# A nanobody at a helix of NapD

A glycine interrupts a helical stretch of the chaperone NapD, from Pseudomonadota, leaving a spot with no side chain among charged and aliphatic neighbors. This surface was the site for a 113-residue nanobody (VHH). All structures here were computed, and each outcome is a forecast of how binding would change, with no measurement behind it.

Target: MSRYNVCGVLVHARGEKAAGVAELLREMPGTEVHSVTDDGRLVVTVEDTEEQLAIDTISKLADVAGVISTSLVYHEFDDGESGENDESTGAVTAH

Starting nanobody: DVQLQASGGGSVQAGGSLRLSCVASQNVFSDYLSGWYRQVPGSQRERVALIFDGKINYAGSVEGRFTISRDNAKNSIYLQMNNLKPEDSAVYYCRALTGNDYWGQGTQVTVSS

Modelled complex:
Amino acid sequence: MSRYNVCGVLVHARGEKAAGVAELLREMPGTEVHSVTDDGRLVVTVEDTEEQLAIDTISKLADVAGVISTSLVYHEFDDGESGENDESTGAVTAH
Amino acid sequence: DVQLQASGGGSVQAGGSLRLSCVASQNVFSDYLSGWYRQVPGSQRERVALIFDGKINYAGSVEGRFTISRDNAKNSIYLQMNNLKPEDSAVYYCRALTGNDYWGQGTQVTVSS
Repeated sequence: MSRYNVCGVLVHARGEKAAGVAELLREMPGTEVHSVTDDGRLVVTVEDTEEQLAIDTISKLADVAGVISTSLVYHEFDDGESGENDESTGAVTAH
Repeated sequence: DVQLQASGGGSVQAGGSLRLSCVASQNVFSDYLSGWYRQVPGSQRERVALIFDGKINYAGSVEGRFTISRDNAKNSIYLQMNNLKPEDSAVYYCRALTGNDYWGQGTQVTVSS
């Protein structure tokens, strides 16, 4: 049985710093950068790892060099034990 | 159009020190993500030390032993490597990530026990 959280986060940085921000985010636990726009928007997912919970990682995103702001845009929880309440995972497209 | 020249590598005994230098042909270190990576044959390049947006980031394995610095007047960044260990042996690359991704040619560091 495995449990984890997967969160979608919109990260905003200045356009000229977006590439550098993306590089730093990719090194954070459970963090993937899916999209980087020229005007500084980054679409990011963060999930639980054995070493760090997604919520703790997300709380640190705003402190990453070059980040102006962050917005949590969705949250998906998979506890692995509940077959009856997987509707929250069914409403969000796979990562 | 931007060239990075890495130097300062060499062979030293464990516990020794080396200082790496990277000189850029243009001012690319002041405002952009820059720093040092290293690579052992057969592995991916790994971050060693970065400067970005007024903050410095070190890999956990080198923190306390390595120090990155920058001299904007010389378009240069440096890596002071103290208390070297055999696992630090690698080719060290400097990098500047502007709108383009610039890498130096690499400088070999070999640490013997």

The glycine was NapD's Gly20. The site also included helical Glu16, Lys17, Ala19, Val21, Glu23, Leu24 and Glu27, and loop residues Asp38 and Ala65. Numbering runs sequentially along each chain rather than by an antibody scheme.

A script chose the mutations, all in the nanobody's binding loops (CDRs). Each mutant was compared with the template, meaning the best design up to that point. The first template had no reliably predicted position on NapD.

## Tyr32 to Arg, Leu33 to His, Leu97 to Phe

Two CDR1 residues became more polar, and a CDR3 leucine became aromatic. None had an established contact. The calculation disfavored the mutant, which also lacked a dependable pose, so no interaction could be blamed.

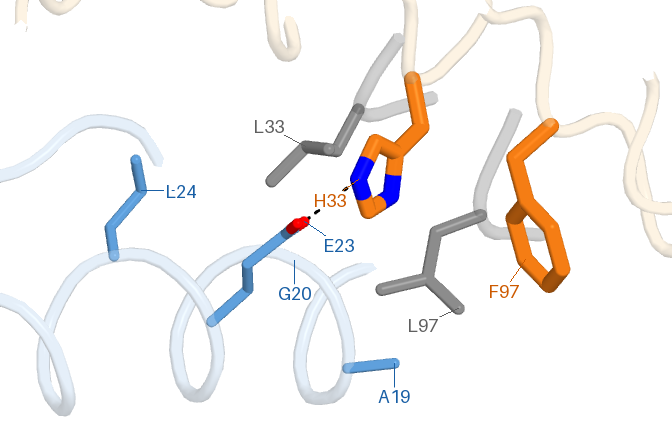
Leu33 to His and Leu97 to Phe near NapD's Ala19, Gly20, Glu23 and Leu24, with old side chains gray, new ones orange and target residues blue. The close-ups each come from a single predicted structure, whose polar contacts are dashed; the discussion ignores those that don't recur across predictions.

## Tyr32 to Phe, Arg95 to Lys, Leu97 to Asn

CDR1 lost a hydroxyl, while CDR3 exchanged one positive side chain for another and gained an amide. The old residues had no known partners. The calculation was essentially indifferent. Placement remained uncertain, and the template stayed.

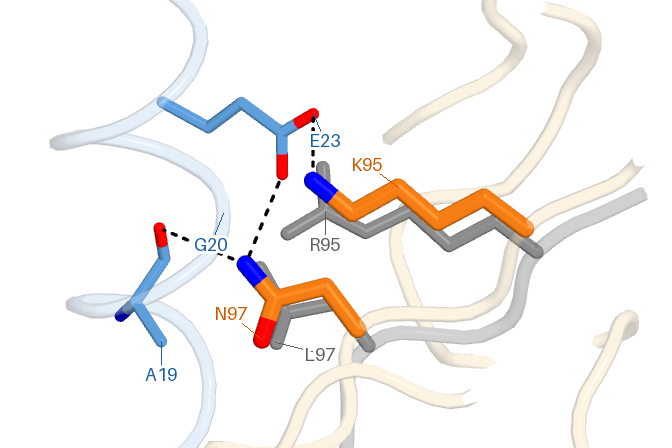
Arg95 to Lys and Leu97 to Asn with NapD's Ala19, Gly20 and Glu23.

## Leu33 to Trp, Lys55 to Tyr, Ile56 to Ala, Leu97 to Phe

Each loop received an aromatic ring, and position 56 in CDR2 was trimmed, all at residues without defined contacts. This combination was disfavored. The added hydrophobic surface produced no convincing docking arrangement.

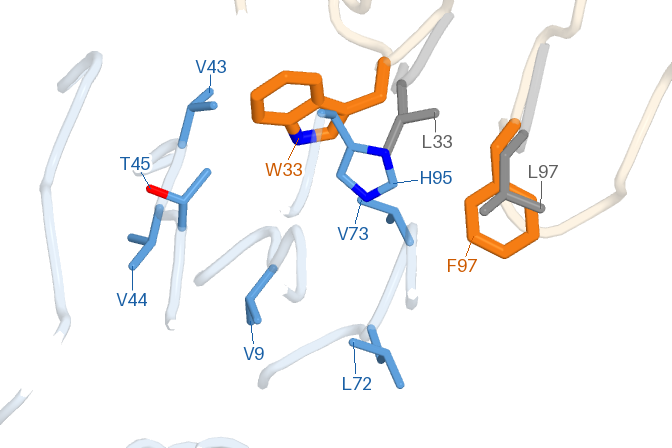
Leu33 to Trp and Leu97 to Phe near NapD's Val9, Val43 and Leu72, with the old binder overlaid on the new pose.

## Leu50 to Ile, Asp53 to His, Arg95 to His

Histidines replaced charged residues in CDR2 and CDR3, and the branch in side chain 50 moved closer to the backbone. None of the three had an assignable partner. The calculation went against this mutant, whose position was too uncertain to suggest why.

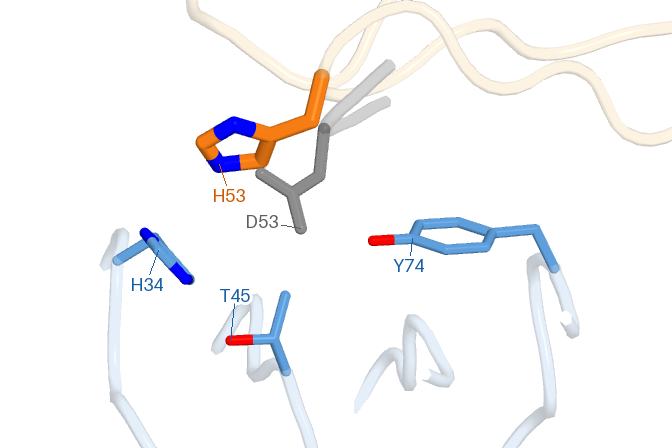
Asp53 to His near NapD's His34, Thr45 and Tyr74, with the old binder overlaid on the new pose.

## Leu50 to Glu, Phe52 to Tyr, Leu97 to Phe

CDR2 gained a negative charge and a hydroxyl, and CDR3 a ring, again at residues with no settled contacts. The result was disfavored and no trustworthy interface emerged. Phe97 had now appeared in three disfavored mutants, but never alone.

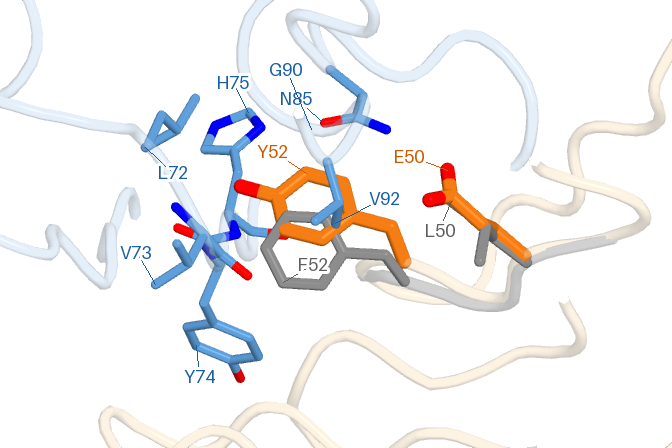
Leu50 to Glu and Phe52 to Tyr near NapD's Leu72, Tyr74 and His75, with the old binder overlaid on the new pose.

## Phe52 to Thr

A large CDR2 ring with no established partner gave way to a small polar side chain. The calculation disfavored the exchange. With neither version securely placed, contacts offered no explanation.

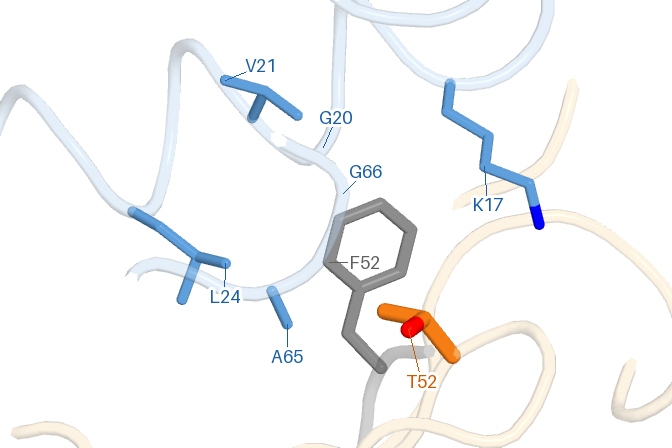
Phe52 to Thr with NapD's Lys17, Val21, Leu24 and Ala65.

## Asp31 to Glu, Phe52 to Met, Gly99 to His

This mutant lengthened an acid in CDR1, replaced the CDR2 ring with a flexible chain and added a side chain in CDR3. The old residues had no defined contacts. It was strongly favored by the calculation and became the template.

A credible pose now appeared. Met52 lay against NapD's Val21 and Ala65, plausibly because methionine can bend to fit a nonpolar patch. His99 only grazed the target's Glu16, and Glu31 sat near that same acid, a potentially repulsive pairing. Since the mutations came together, none could be given the credit.

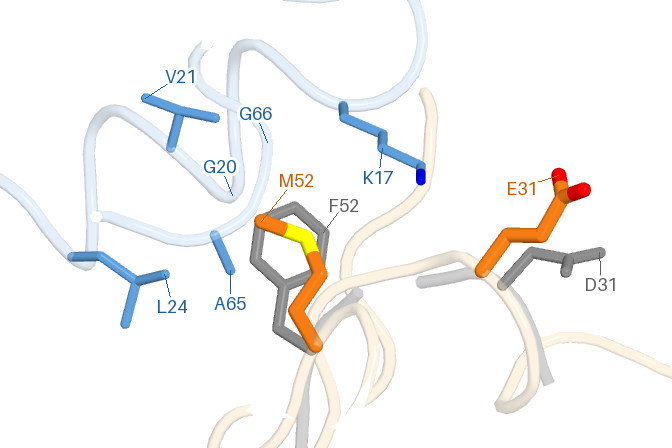
Asp31 to Glu and Phe52 to Met with NapD's Lys17, Val21, Leu24 and Ala65.

## Leu33 to Phe

In the new template, Leu33 of CDR1 rested on NapD's Gly20, Glu23 and Leu24. Enlarging it to phenylalanine was heavily disfavored, and the pose became unreliable. The ring may have lacked room in an interface that also held Met52.

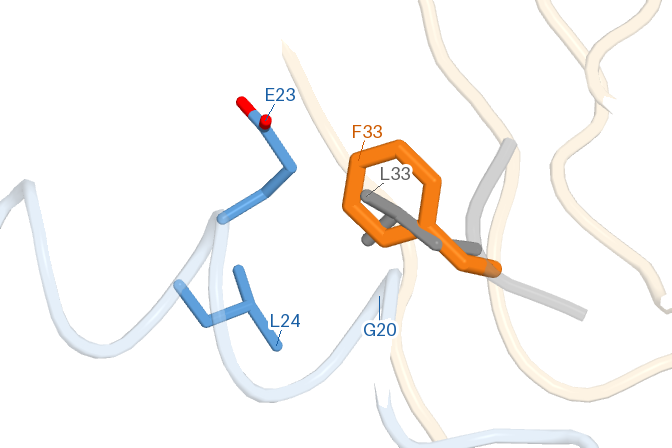
Leu33 to Phe, overlaid on the earlier pose, with NapD's Gly20, Glu23 and Leu24.

## Glu31 to Asp, Leu33 to Phe, Met52 to Thr, Ile56 to Ala

Beforehand, Glu31 lay near the target's Glu16, Leu33 covered Gly20, Glu23 and Leu24, and Met52 touched Val21 and Ala65. Ile56 had no consistent contact. The calculation favored this set, and all four mutations were carried forward.

Phe33 spread over NapD's Lys17, Gly20, Leu24 and Ala65. A glycine lets a flat ring approach the helix backbone closely, which probably suited it. Thr52 hydrogen-bonded to the target's Lys17, as did the backbone of Asp31, a residue that also leaned on Glu16. Ala56 made no lasting contact.

In the nanobody framework, Tyr37 gained a hydrogen bond to NapD's Glu23, and Arg47 reached Leu24. Meanwhile, the binder's Lys55 lost a hydrogen bond to the backbone of the target's Asp63.

Phe33 and Thr52 had each been disfavored alone, on earlier templates. One reading is that the smaller residue at 52 made room for the ring at 33, although the other two mutations may have contributed.

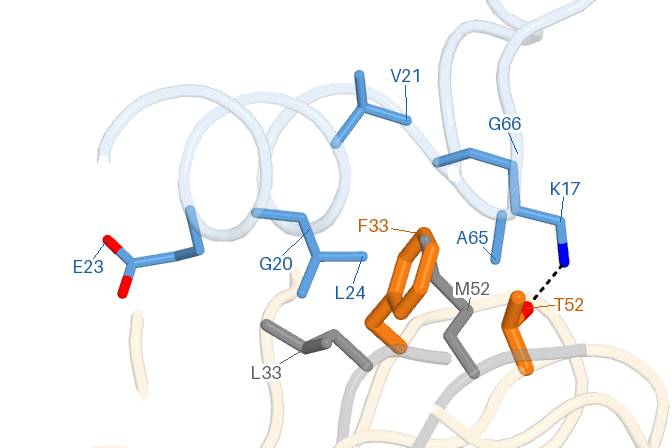
Leu33 to Phe and Met52 to Thr with NapD's Lys17, Gly20, Leu24 and Ala65.

## Phe33 to Leu, Leu97 to Asn, Thr98 to Val

Phe33 covered the patch around NapD's Gly20. In CDR3, Leu97 lay on the target's Ala19, Gly20 and Glu23, while Thr98 just brushed Ala19. The mutant was strongly disfavored and could not be placed with confidence. Shrinking one hydrophobic residue and making another polar probably weakened the packing around the glycine.

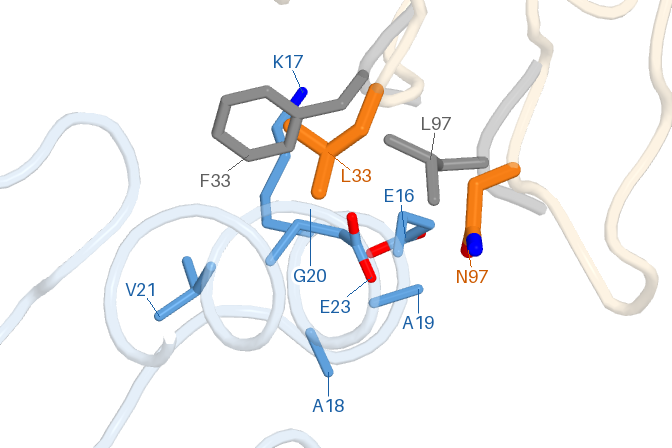
Phe33 to Leu and Leu97 to Asn, overlaid on the earlier pose, with NapD's Lys17, Ala19, Gly20 and Glu23.

## Tyr32 to Trp, Phe33 to Ala, Asn57 to Asp

Tyr32 touched the target's Glu16, Phe33 covered Gly20 and its neighbors, and Asn57 of CDR2 met Leu24. The calculation came down firmly against these mutations, leaving no dependable pose. Alanine could hardly fill the ring's space, though a bulkier residue 32 or a charge beside the leucine might also have cost something.

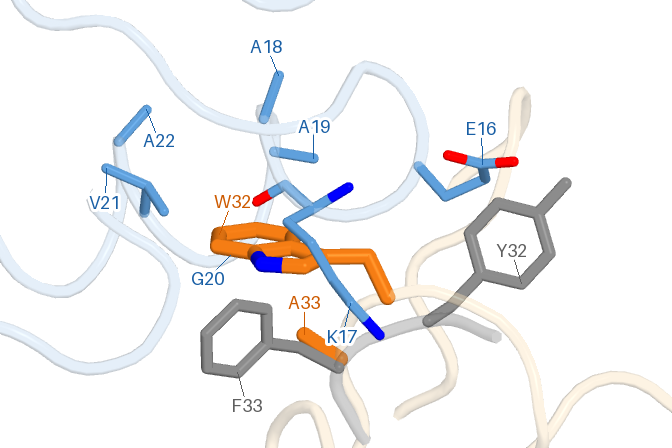
Tyr32 to Trp and Phe33 to Ala, overlaid on the earlier pose, with NapD's Glu16, Lys17, Gly20 and Val21.

## Leu50 to Pro

Leu50, at the start of CDR2, made a hydrophobic contact with NapD's Leu24. Proline was disfavored by a wide margin, and the pose dissolved. It has less reach than leucine and no backbone NH, so it may have both removed the contact and distorted the strand entering the loop.

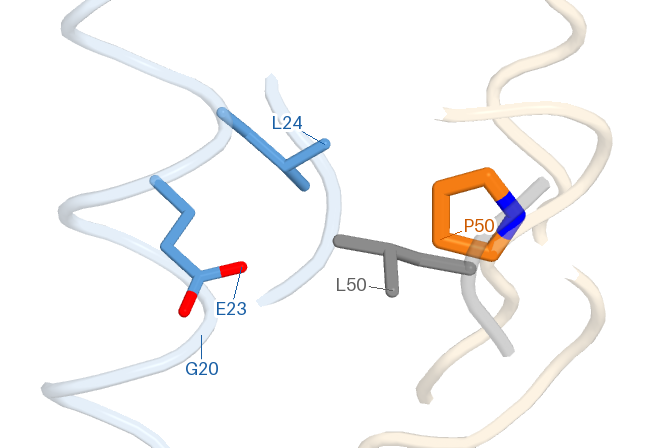
Leu50 to Pro with NapD's Gly20, Glu23 and Leu24.

## Lys55 to His

Lys55 of CDR2 rested against the target's Ala65. Histidine was favored by the calculation, and this mutant became the template. His55 touched the same alanine, so the contacts did not explain the gain. A compact, mostly neutral ring might sit there more comfortably than a long charged chain.

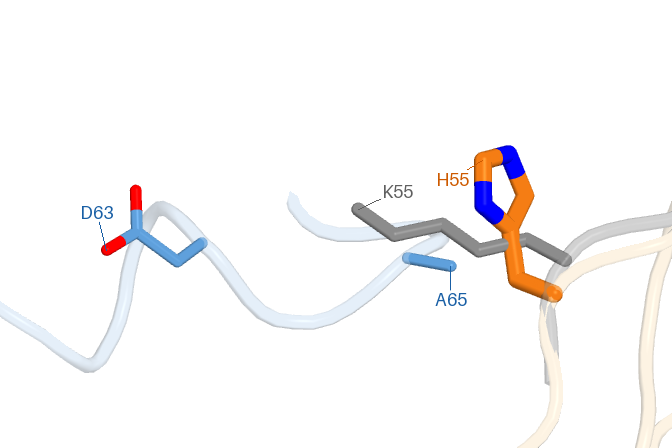
Lys55 to His with NapD's Asp63 and Ala65.

## Thr52 to Leu

Thr52 supplied a hydrogen bond to NapD's Lys17. The calculation sharply disfavored leucine and no longer gave a secure pose. Leucine cannot make that bond, and it may have crowded Phe33, as was suspected for methionine. Size alone seemed no obstacle, since Met52 had fitted alongside Leu33.

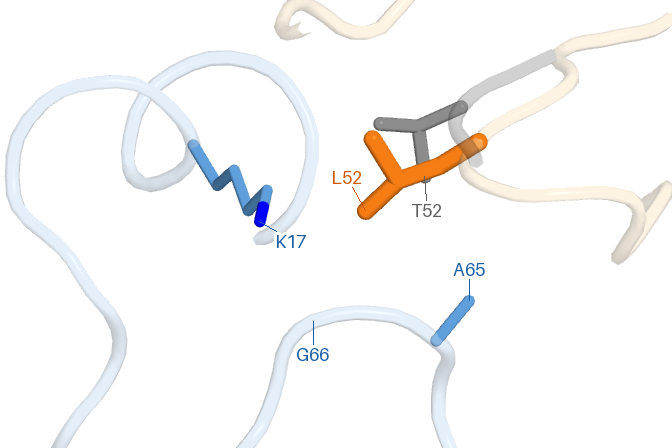
Thr52 to Leu with NapD's Lys17, Ala65 and Gly66.

## Tyr32 to Ser, Asp53 to Asn, Arg95 to Gly, Leu97 to Val

Asp53 formed a salt bridge with the target's Lys17, and Arg95 formed one with Glu23. Tyr32 leaned on Glu16, and Leu97 on Ala19, Gly20 and Glu23. This mutant was heavily disfavored, with no credible placement. Removing both charge pairs was a likely cause, but could not be separated from shortening the two packing residues.

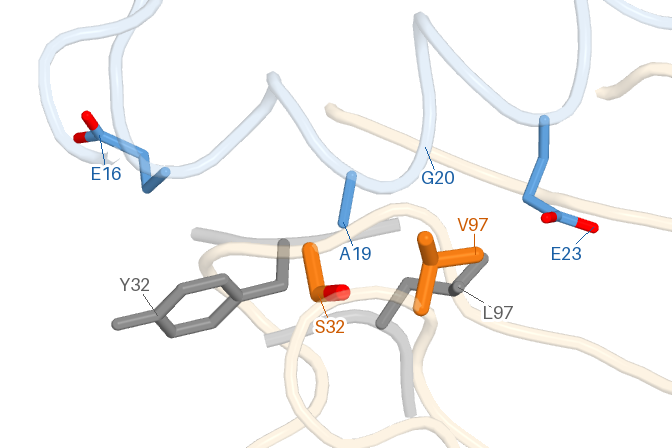
Tyr32 to Ser and Leu97 to Val, overlaid on the earlier pose, with NapD's Glu16, Ala19, Gly20 and Glu23.

## Phe33 to Ile, Thr52 to Asn, His55 to Leu, Leu97 to Ile

Phe33, whose contacts now included NapD's Val21, flanked Gly20 together with Leu97. Thr52 bonded to the target's Lys17, and His55 touched Ala65. The calculation strongly disfavored the replacements, and the pose was lost. Isoleucine branches near the backbone and may have fitted the helix poorly despite being hydrophobic, though any of the four could have been responsible.

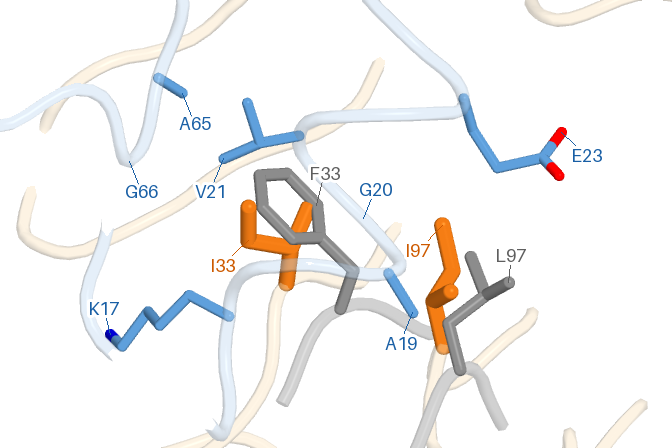
Phe33 to Ile and Leu97 to Ile with NapD's Lys17, Ala19, Gly20 and Val21.

## Asp31 to Ile, Tyr32 to Phe, Leu97 to Met, His99 to Asn

Asp31 and Tyr32 both met the target's Glu16, and Asp31's backbone bonded to Lys17. Leu97 lay along the helix, while His99 touched Asp38. The set was disfavored by a large margin and yielded no firm pose. Stripping polar groups from CDR1 beside charged target residues may have hurt, but the CDR3 mutations were confounded with that change.

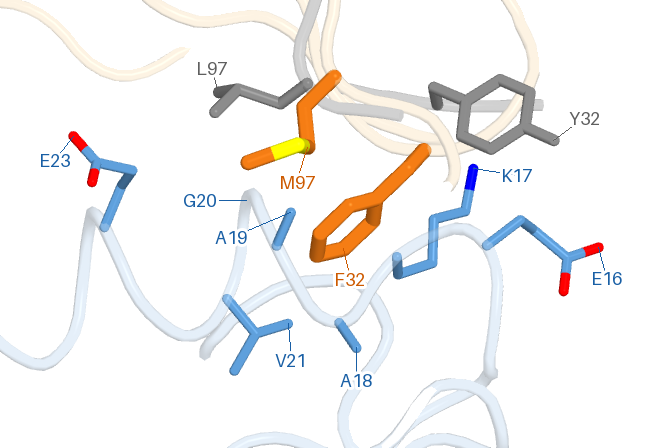
Tyr32 to Phe and Leu97 to Met, overlaid on the earlier pose, with NapD's Glu16, Ala19, Gly20 and Glu23.

## Phe33 to Leu, Thr52 to Phe, His55 to Arg, His99 to Arg

These mutations moved the ring from position 33, over NapD's Gly20, to position 52, where threonine had bonded to Lys17. They also replaced the histidines touching the target's Ala65 and Asp38. The calculation strongly disfavored the result.

The mutant nevertheless kept a pose. Phe52 took over Phe33's patch, and Leu33 lay on NapD's Gly20, Glu23 and Leu24. Arg55 touched Ala65 and bonded to the backbone of Asp63, while Arg99 scarcely reached Asp38. The binder's Asp53 gained contacts with the target's Ala65 and Gly66, including a hydrogen bond to the glycine's backbone.

However, the hydrogen bonds from Thr52, Asp31 and Tyr37 disappeared, as did Arg47's contact with NapD's Leu24. Positions 33 and 52 could evidently reach the same patch, and filling it from 52 seemed to come at the expense of the surrounding polar interactions.

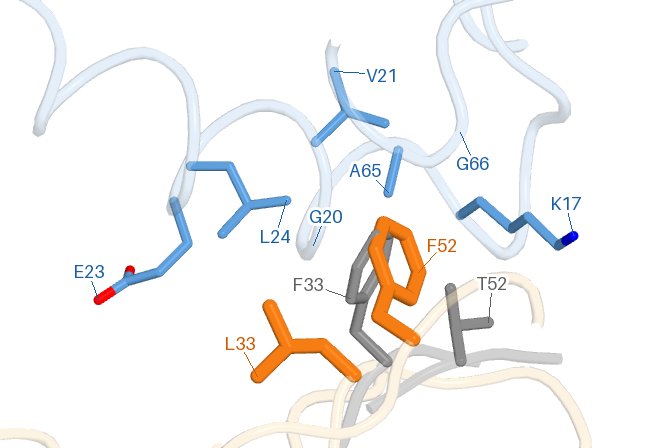
Phe33 to Leu and Thr52 to Phe with NapD's Lys17, Gly20, Val21, Leu24 and Ala65.

## Asp31 to Ser

Asp31 touched the target's Glu16 and bonded to Lys17 through its own backbone. Serine was strongly disfavored by the calculation, and the placement became uncertain. The contacts did not readily explain this, since serine retains that backbone. A negative charge near the lysine might have mattered, as every mutant with a credible pose had Asp or Glu here.

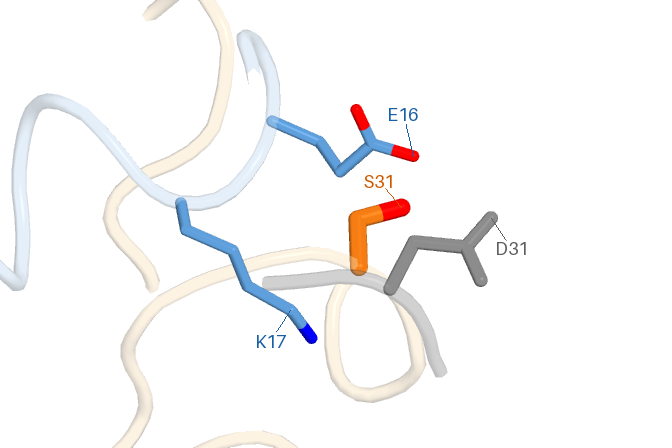
Asp31 to Ser, overlaid on the earlier pose, with NapD's Glu16 and Lys17.

## The final design and what NapD wants

The best design was the template established by Lys55 to His. Relative to the start, it carried Leu33 to Phe, Phe52 to Thr, Lys55 to His, Ile56 to Ala and Gly99 to His. The calculation favored it greatly over the starting nanobody, with moderate confidence in the interface.

Final nanobody: DVQLQASGGGSVQAGGSLRLSCVASQNVFSDYFSGWYRQVPGSQRERVALITDGHANYAGSVEGRFTISRDNAKNSIYLQMNNLKPEDSAVYYCRALTHNDYWGQGTQVTVSS

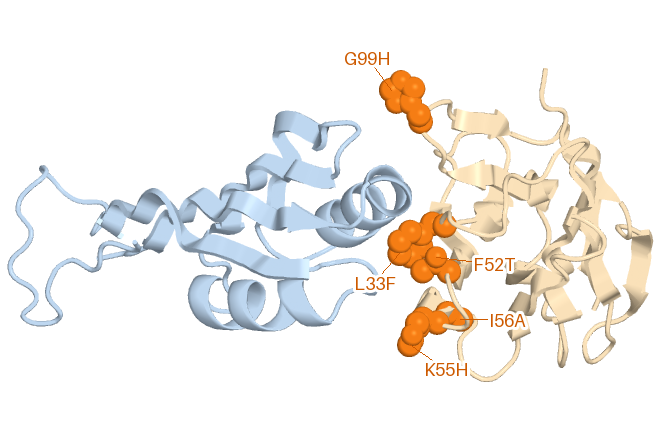
The final complex, with NapD pale blue, the nanobody pale orange and side chains that differ from the start as orange spheres.

The predictions favored a closely fitted hydrophobic center. The binder's Phe33 covered NapD's Gly20 and reached Lys17, Val21, Leu24 and Ala65, with Leu97 on the Ala19 side. Leu50 and Asn57 met the target's Leu24. The ring at 33 was favored only with small, polar threonine at 52, so these positions are best designed together.

Around that center, the favored design complemented the target's charges. NapD's Lys17 was held by Thr52, Asp53 and the backbone of Asp31. Its Glu23 paired with Arg95 and Tyr37, and its Glu27 formed a salt bridge with Arg47. At the edges, the binder's Tyr32, His55 and His99 touched Glu16, Ala65 and Asp38 respectively, with histidine preferred over lysine at 55.

Single mutations argued most directly against proline at 50, serine at 31, and leucine or methionine at 52 alongside Phe33. With less certainty, because those mutations came in groups, the predictions also discouraged shrinking Phe33, replacing Leu97 or removing the salt bridges from Asp53 and Arg95.